The binder covers a surface of an anti-sigma factor antagonist from Pseudonocardiaceae where two helices and their neighbouring loops present a mix of greasy side chains, small polar residues and a few charges.

Target sequence: MMSRMSSAEFQSLSIEVGQGPSGPVLSVRGEVDTVTAPELQAGVEQAMPGSGRVLVVDLSGVTFLSSAGLSVLVQAHQRAGEAGCEVRIVTNASTARVFQLTGLTETLRLFDSADAAREA

The binder is a 74-residue minibinder that lays its strands and loops across this surface.

Starting binder sequence: PRVYDEEIDGYAVRRVIDDELNEEVTLLGMLVDGKIKRANAAFRKNGKLSFYDPERVDDVFTVIIEGVTYTIEN

Backbone model:
Amino acid sequence: MMSRMSSAEFQSLSIEVGQGPSGPVLSVRGEVDTVTAPELQAGVEQAMPGSGRVLVVDLSGVTFLSSAGLSVLVQAHQRAGEAGCEVRIVTNASTARVFQLTGLTETLRLFDSADAAREA
Amino acid sequence: PRVYDEEIDGYAVRRVIDDELNEEVTLLGMLVDGKIKRANAAFRKNGKLSFYDPERVDDVFTVIIEGVTYTIEN
């Protein structure tokens, strides 16, 4: 008989930090849900740059974006505005639809490729 | 029985709109193999957007927003 630590926390999310011409790039892969959204939030907070710079959050590898994840991104947008910096979000077809269907396309700065986000 | 309005690019979509109260609830169900596997919900009232993660029981996803129950299922 094993004393079992819960396996319910085994949702996969990976975040890789890179550098773009205007600031850091967070490349996110996997599912953003209630369990993993705190990891996304921490990554965004750690990478948030100083005034005049850009944080790119690349969601092209994200397979599901929950309401908790949407909240993280909206908060990141608001905090960037208060800090004088900008958050740009790279989407795939699935995440772009979630943003469109929940009414966030005019609130968030969305791009359909990393190149587009870099050149804006 | 199906409880949603349409399918858009792998999502079941249900919208409940009340123009008199300036409210809109949007439920999205991510479809995998014809079943809703994950869901989320957004509530817009007077321009203010709030997000909710529905609770799953069997194949039904349910959220309660301001005392009203909304579901999405396939």
């Amino acid at each position: 008989m094993m004393s079992r630590m819960s396996s319910a926390e085994f949702q996969s999310l990976s975040i890789e930090v890179g550098q773009g011409p205007s600031g850091p790039v967070l490349s996110v892969r996997g599912e953003v849900d209630t369990v993993t959204a705190p990891e996304l939030q921490a990554g965004v907070e750690q990478a948030m740059p100083g005034s005049g710079r850009v944080l790119v959050v690349d969601l092209s590898g994200v397979t599901f974006l929950s309401s908790a994840g949407l909240s993280v991104l909206v908060q990141a947008h608001q905090r960037a505005g208060e800090a004088g910096c900008e958050v740009r979000i790279v989407t795939n077809a699935s995440t772009a639809r979630v943003f469109q269907l929940t009414g966030l396309t005019e609130t968030l700065r969305l791009f359909d490729s990393a190149d587009a986000a870099r050149e804006a | 029985p199906r409880v949603y309005d349409e399918e858009i690019d792998g999502y079941a979509v249900r919208r409940v709109i009340d123009d008199e109260l300036n409210e809109e609830v949007t439920l999205l169900g991510m479809l995998v193999d014809g079943k809703i596997k994950r869901a989320n919900a957004a509530f817009r009232k007077n321009g203010k957007l709030s997000f909710y993660d529905p609770e799953r029981v069997d194949d039904v996803f349910t959220v309660i927003i301001e005392g009203v129950t909304y579901t999405i299922e396939n």

Every structure and every effect on binding described here is a computed prediction, not a measurement. Each candidate makes one swap in the binder and is compared with the parent sequence, meaning the best design so far.

Is D53E, in a binder loop, predicted to reduce affinity for the target?

Result: No, predicted affinity rises, and E53 enters the parent sequence. Both acids hydrogen-bond to the backbone of target S67 and A68, at the start of a helix. The longer glutamate trades a hydrogen bond with target T34 for one with S66, so its reach may suit this site better.

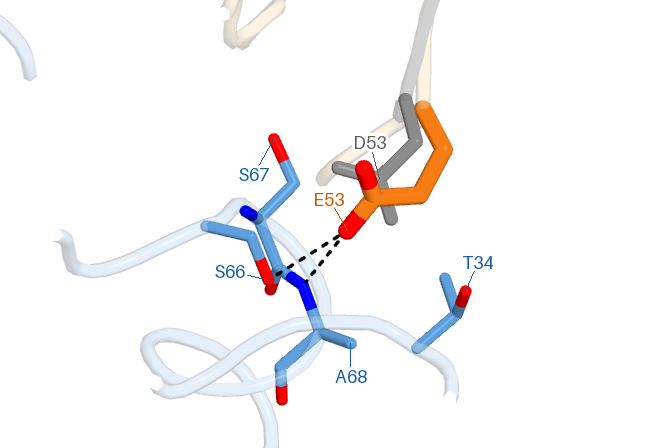
D53E beside target T34, S66, S67 and A68, with the old side chain gray, the new one orange and target residues blue. Dashes in these pictures mark polar contacts in a single prediction; the text counts only contacts that most of the models share.

In the model, does F51S, on the binder's fifth strand, tighten or loosen the complex?

Result: It loosens the modelled complex greatly. Phenylalanine lies against target S67, L70, S71, V74 and L104, while serine reaches only S67. Binder N40 and E53 also lose hydrogen bonds to S67. The small polar side chain probably leaves a greasy patch uncovered.

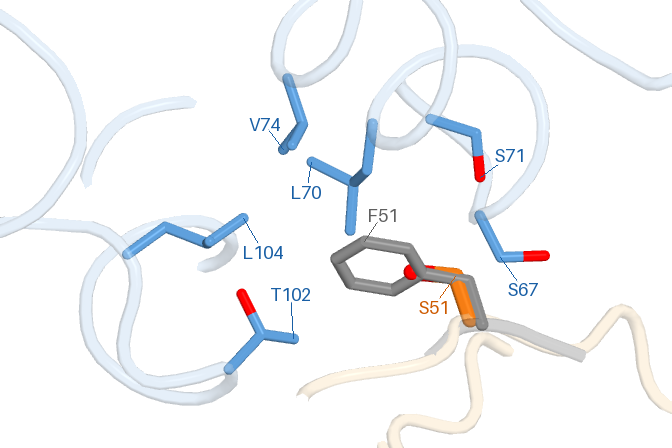
F51S with target S67, L70, S71, V74, T102 and L104.

How does F51V compare with the parent sequence in predicted affinity?

Result: It falls short. Valine is hydrophobic, yet like serine it touches only target S67. Greasiness alone appears insufficient without the ring's reach.

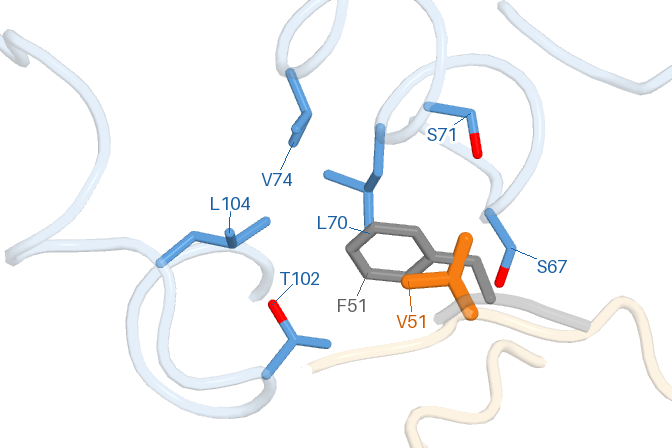
F51V with target S67, L70, S71, V74, T102 and L104.

What does E53Q do to predicted binding?

Result: It impairs it. Glutamine is about the size of glutamate, but it loses the hydrogen bonds to target S66, S67 and A68 and merely brushes the site. Negative charge likely matters here, since the start of a helix exposes backbone NH groups that welcome a carboxylate.

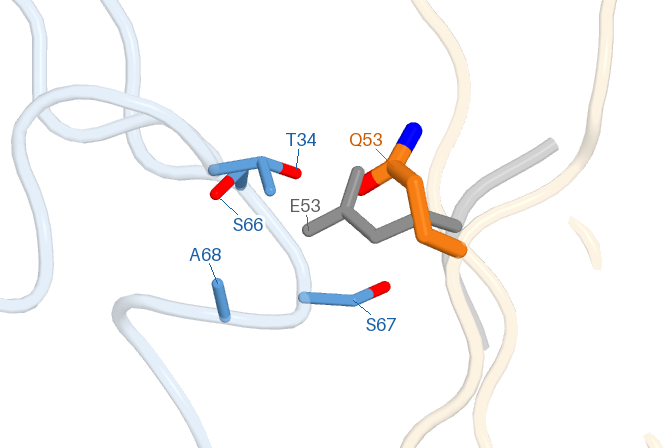
E53Q with target T34, S66, S67 and A68.

Would E53P strengthen the binder's modelled grip?

Result: No, it weakens it severely. Proline only grazes target T34 and S67, and its side chain cannot form glutamate's hydrogen bonds. Its rigid ring may also constrain the loop.

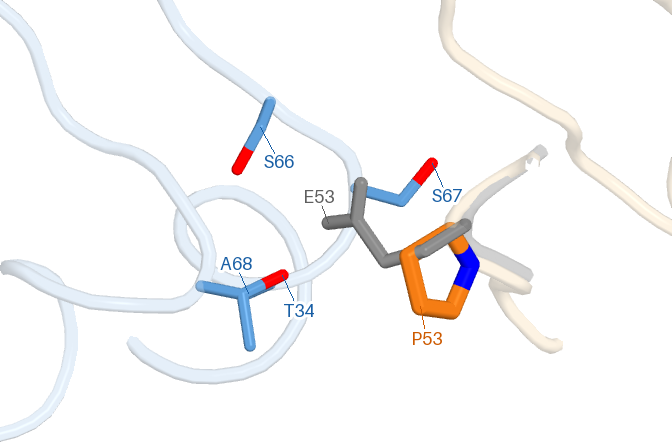
E53P with target T34, S66, S67 and A68.

Is V13W, on the binder's second strand, expected to reduce affinity?

Result: Yes, expected affinity drops sharply. Both side chains rest on target L101, so the contacts do not explain the drop. Tryptophan may simply be too bulky here.

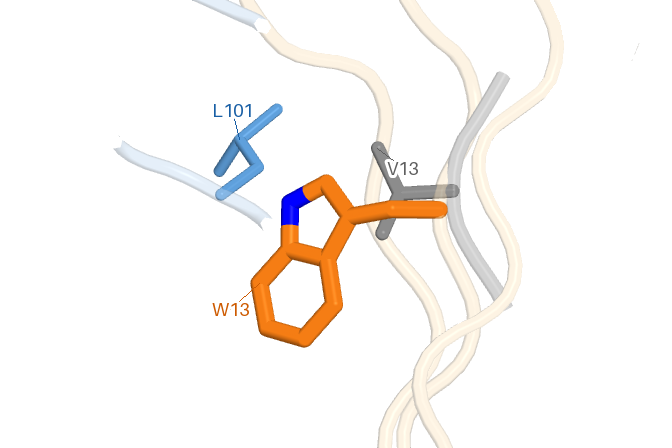
V13W with target L101.

Does N40W, on the binder's fourth strand, tighten or loosen the modelled complex?

Result: It tightens the modelled complex, and W40 is carried forward. Asparagine touches target S66 and hydrogen-bonds to S67 and the L65 backbone. Tryptophan keeps the L65 bond and spreads over F64, S66, S67 and V98. That broader cover seems to outweigh losses elsewhere, including the hydrogen bond from binder Y11 to target S94 and the salt bridge from binder R38 to target D33.

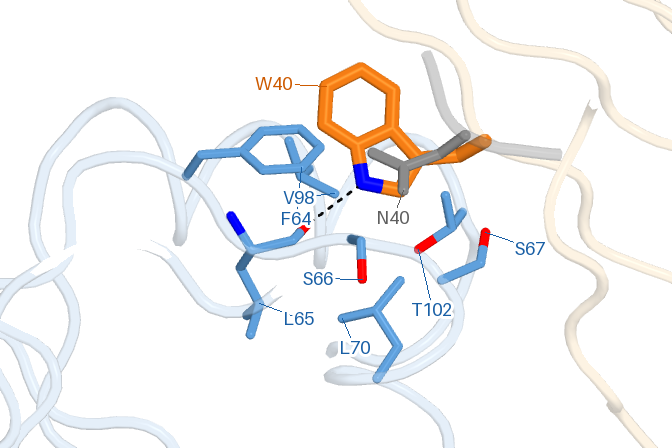
N40W with target F64, L65, S66, S67, L70, V98 and T102.

How does W40M compare with the parent sequence in computed affinity?

Result: It is predicted to be weaker. Methionine touches the same target side chains but cannot donate the hydrogen bond to the L65 backbone. The polar links to target S94 and D33 return without making up the difference, which suggests that tryptophan's flat ring and its NH are useful together.

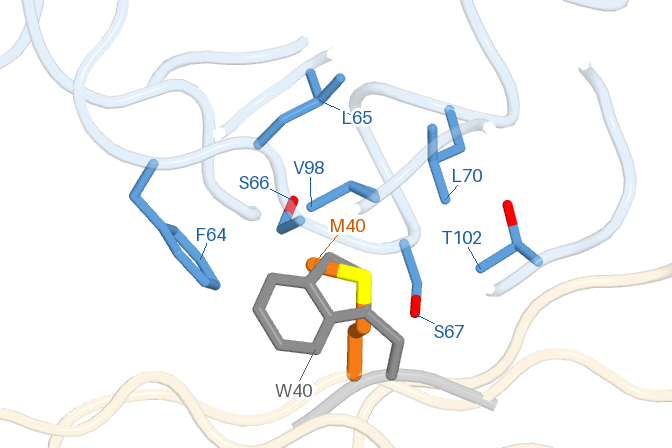
W40M with target F64, L65, S66, S67, L70, V98 and T102.

What effect does P54N, in a binder loop, have on modelled binding?

Result: Modelled binding suffers badly. Proline hardly touches target S67, and asparagine makes no lasting contact. However, binder W40 loses its hydrogen bond to target L65, and binder A41 its backbone bond to target S67. Proline probably helps by holding the local structure in shape.

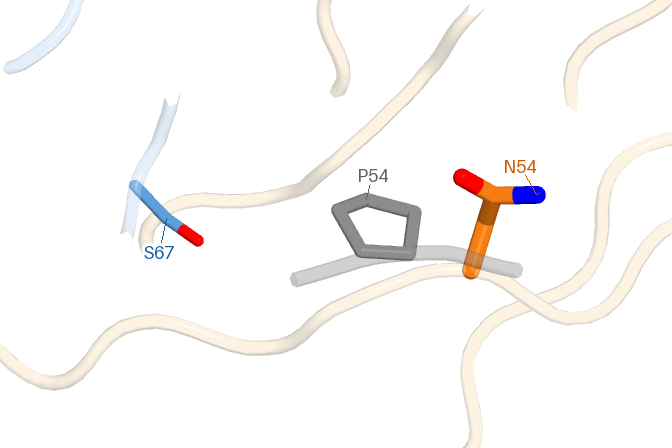
P54N with target S67.

Would Y52M, on the binder's fifth strand, strengthen the predicted grip?

Result: No, predicted binding stays roughly where it is, and Y52 remains. This position hydrogen-bonds to target S67 through its own backbone, which methionine does equally well.

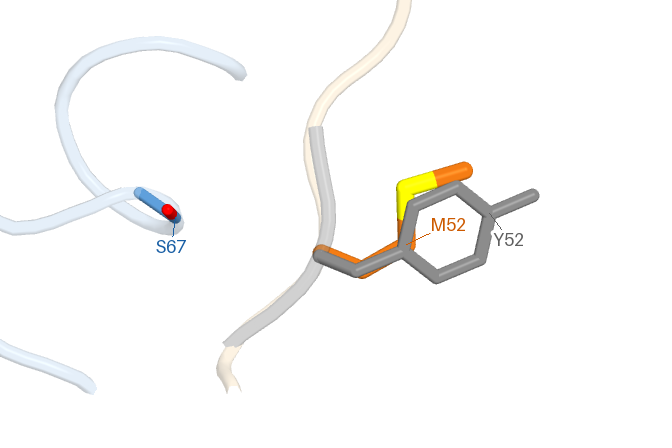
Y52M with target S67.

Does R38L, on the binder's fourth strand, reduce computed affinity?

Result: No, computed affinity is about the same, and the parent sequence keeps R38. Leucine gives up the salt bridge to target E31 but still leans on F64. The charge pair seems dispensable when a greasy side chain takes over.

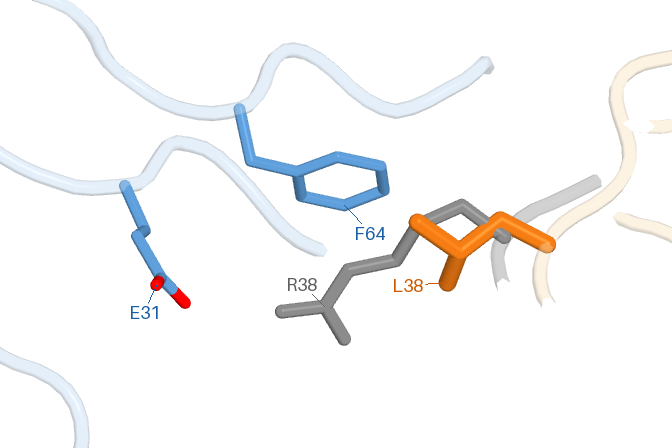
R38L with target E31 and F64.

In the model, does F51Y tighten or loosen the complex?

Result: The modelled complex loosens. Tyrosine keeps the ring's contacts with target S67, L70, V74 and L104, and replaces packing against T102 with a hydrogen bond to its backbone. Burying a hydroxyl in this greasy spot may cost more than the bond repays.

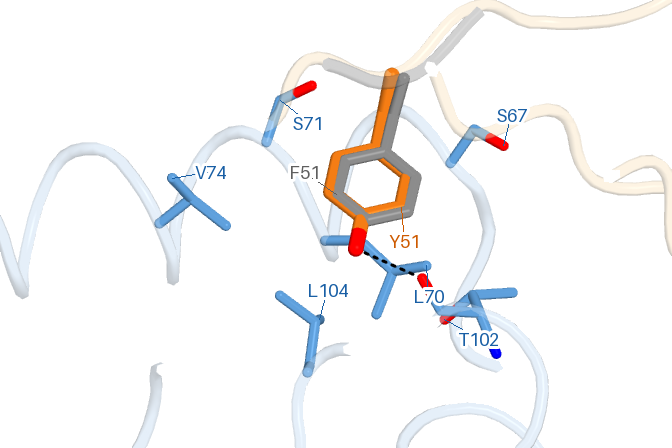
F51Y with target S67, L70, S71, V74, T102 and L104.

How does L49V, on the binder's fifth strand, compare with the parent sequence in predicted affinity?

Result: It outperforms the parent sequence in the prediction, so V49 is kept. Leucine sits against target L104, whereas valine meets V74. Binder R44 also gains a hydrogen bond to the backbone of target T102 and settles against G103. The shorter side chain, well suited to strands, may let this edge fit more closely.

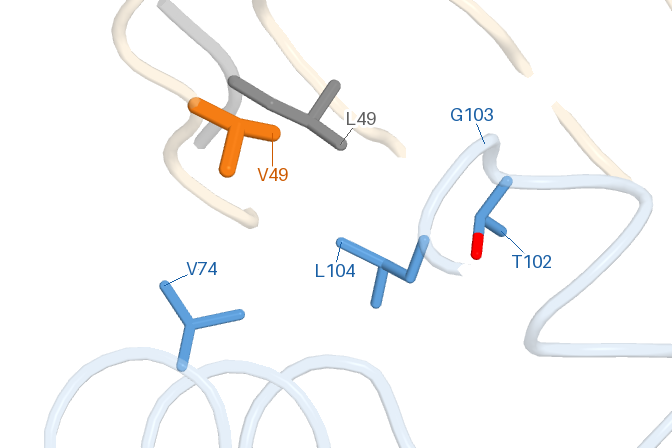
L49V with target V74, T102, G103 and L104.

What does R38N do to computed binding?

Result: It weakens it. Asparagine still touches target F64 but loses the E31 salt bridge, and binder E53 stops packing against target S67. Leucine loses that bridge without penalty, so the likelier problem is a short polar side chain that offers neither charge nor a greasy surface.

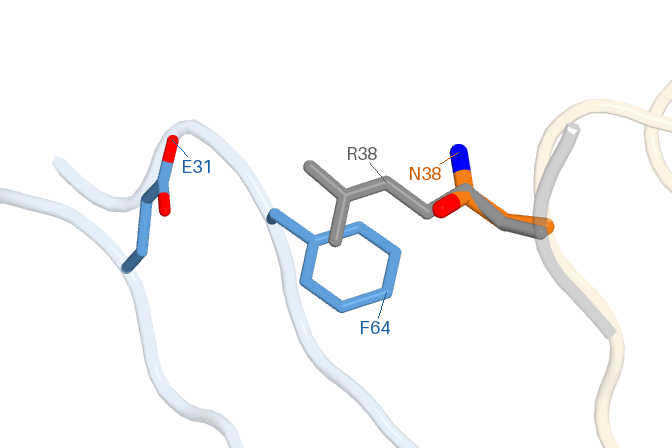
R38N with target E31 and F64.

Would W40P give a stronger grip in the model?

Result: No, the modelled grip is far weaker. Proline retains only the contact with target S67, giving up F64, S66, V98 and the L65 hydrogen bond. Binder E53 also loses its bond to target S66. Lacking a backbone NH, proline may disturb the strand as well.

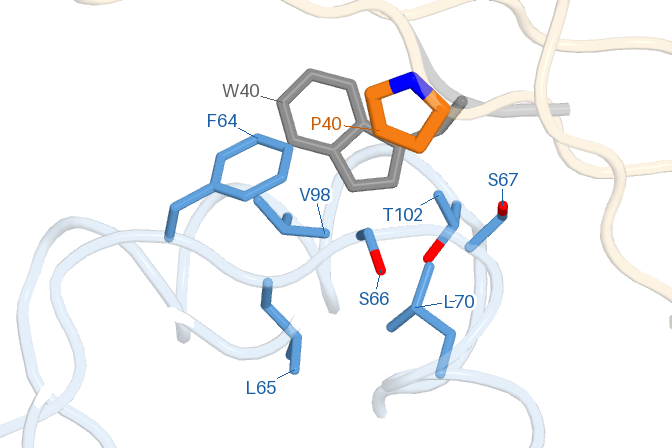
W40P with target F64, L65, S66, S67, L70, V98 and T102.

Is I8A, on the binder's first strand, predicted to reduce affinity?

Result: No, the prediction hardly moves, and I8 stays. Isoleucine rests on target L101, which alanine scarcely reaches. The contact appears to add little, perhaps because binder Y11 and L28 also cover L101.

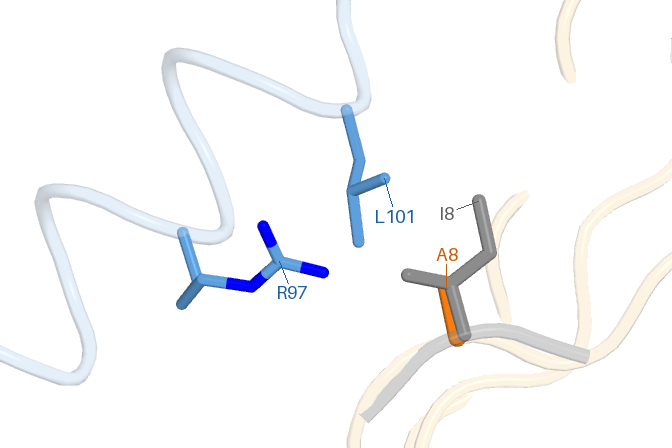
I8A with target R97 and L101.

Does Y11F, on the binder's second strand, tighten or loosen the computed complex?

Result: Neither; computed binding is essentially unchanged, and Y11 is retained. Both rings lie against target R97, V98 and L101. The hydrogen bond to target S94 is already absent in the parent sequence, so the hydroxyl has little apparent role.

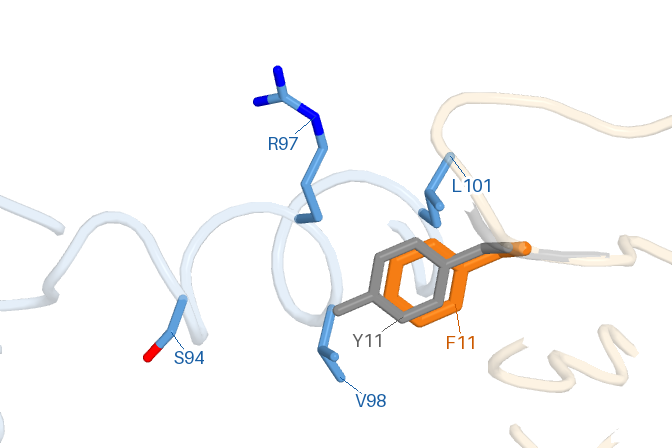
Y11F with target S94, R97, V98 and L101.

How does R38V compare with the parent sequence in expected affinity?

Result: It is a close match in the model, and R38 stays. Like leucine, valine drops the salt bridge to target E31 and keeps contact with F64. This supports the idea that a hydrophobic side chain can stand in for arginine here.

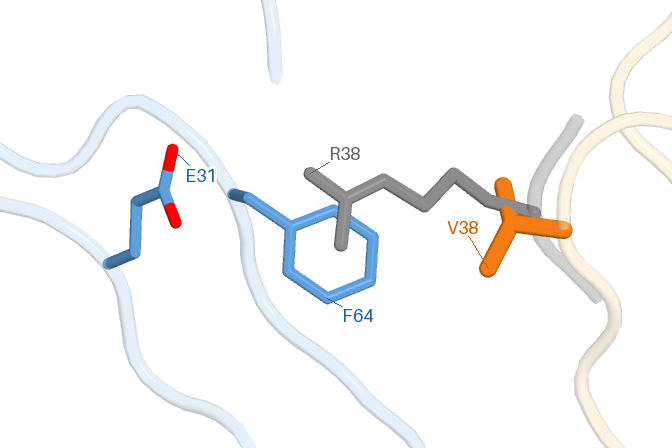
R38V with target E31 and F64.

What does A42H, on the binder's fourth strand, do to predicted binding?

Result: It impairs it heavily. Alanine only skims target T102, while histidine presses against it and hydrogen-bonds to its backbone. Yet binder Y11 and L28 both lose contact with target V98, and binder R44 stops packing against target G103. The larger side chain probably wedges the surfaces apart.

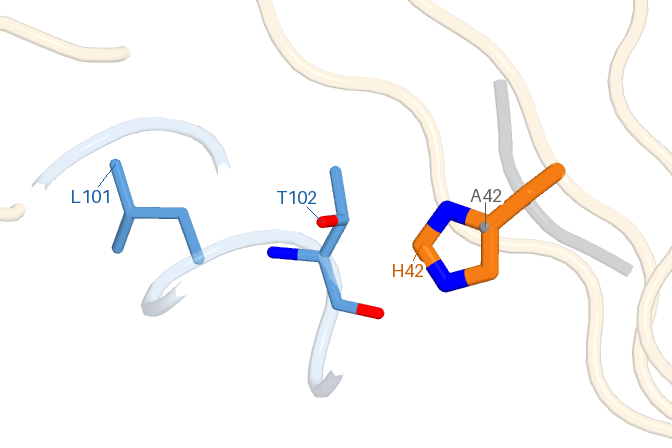
A42H with target L101 and T102.

The best design overall carries D53E+N40W+L49V. It is predicted to bind far better than the starting design, and its interface is modelled with confidence.

Final binder sequence: PRVYDEEIDGYAVRRVIDDELNEEVTLLGMLVDGKIKRAWAAFRKNGKVSFYEPERVDDVFTVIIEGVTYTIEN

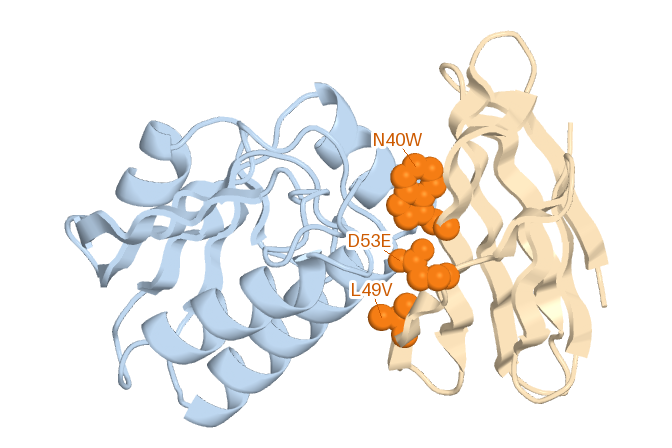
The final complex, with the target pale blue, the binder pale orange and side chains that differ from the start as orange spheres.

For this target, the predictions favor large aromatics at two binder positions and an acid at another. Phenylalanine at 51 covers the patch around target L70 and L104. Tryptophan at 40 spans target F64 to V98 and hydrogen-bonds to the L65 backbone. Glutamate at 53 meets the helix start at target S66, S67 and A68.

Around these, the predictions favor compact binder residues at 13, 42 and 49 (valine, alanine and valine), with proline at 54. Every candidate retains binder D9, L28 and R44, which meet target R97, V98 and G103 respectively in the final model, so their importance is untested. There is some freedom at binder positions 8, 11 and 52, and 38 accepts arginine, leucine or valine.

The changes to avoid, according to the models, are bulk at binder 13 or 42, a smaller side chain or added hydroxyl at 51, loss of the charge at 53, methionine or proline at 40, and asparagine at 38 or 54.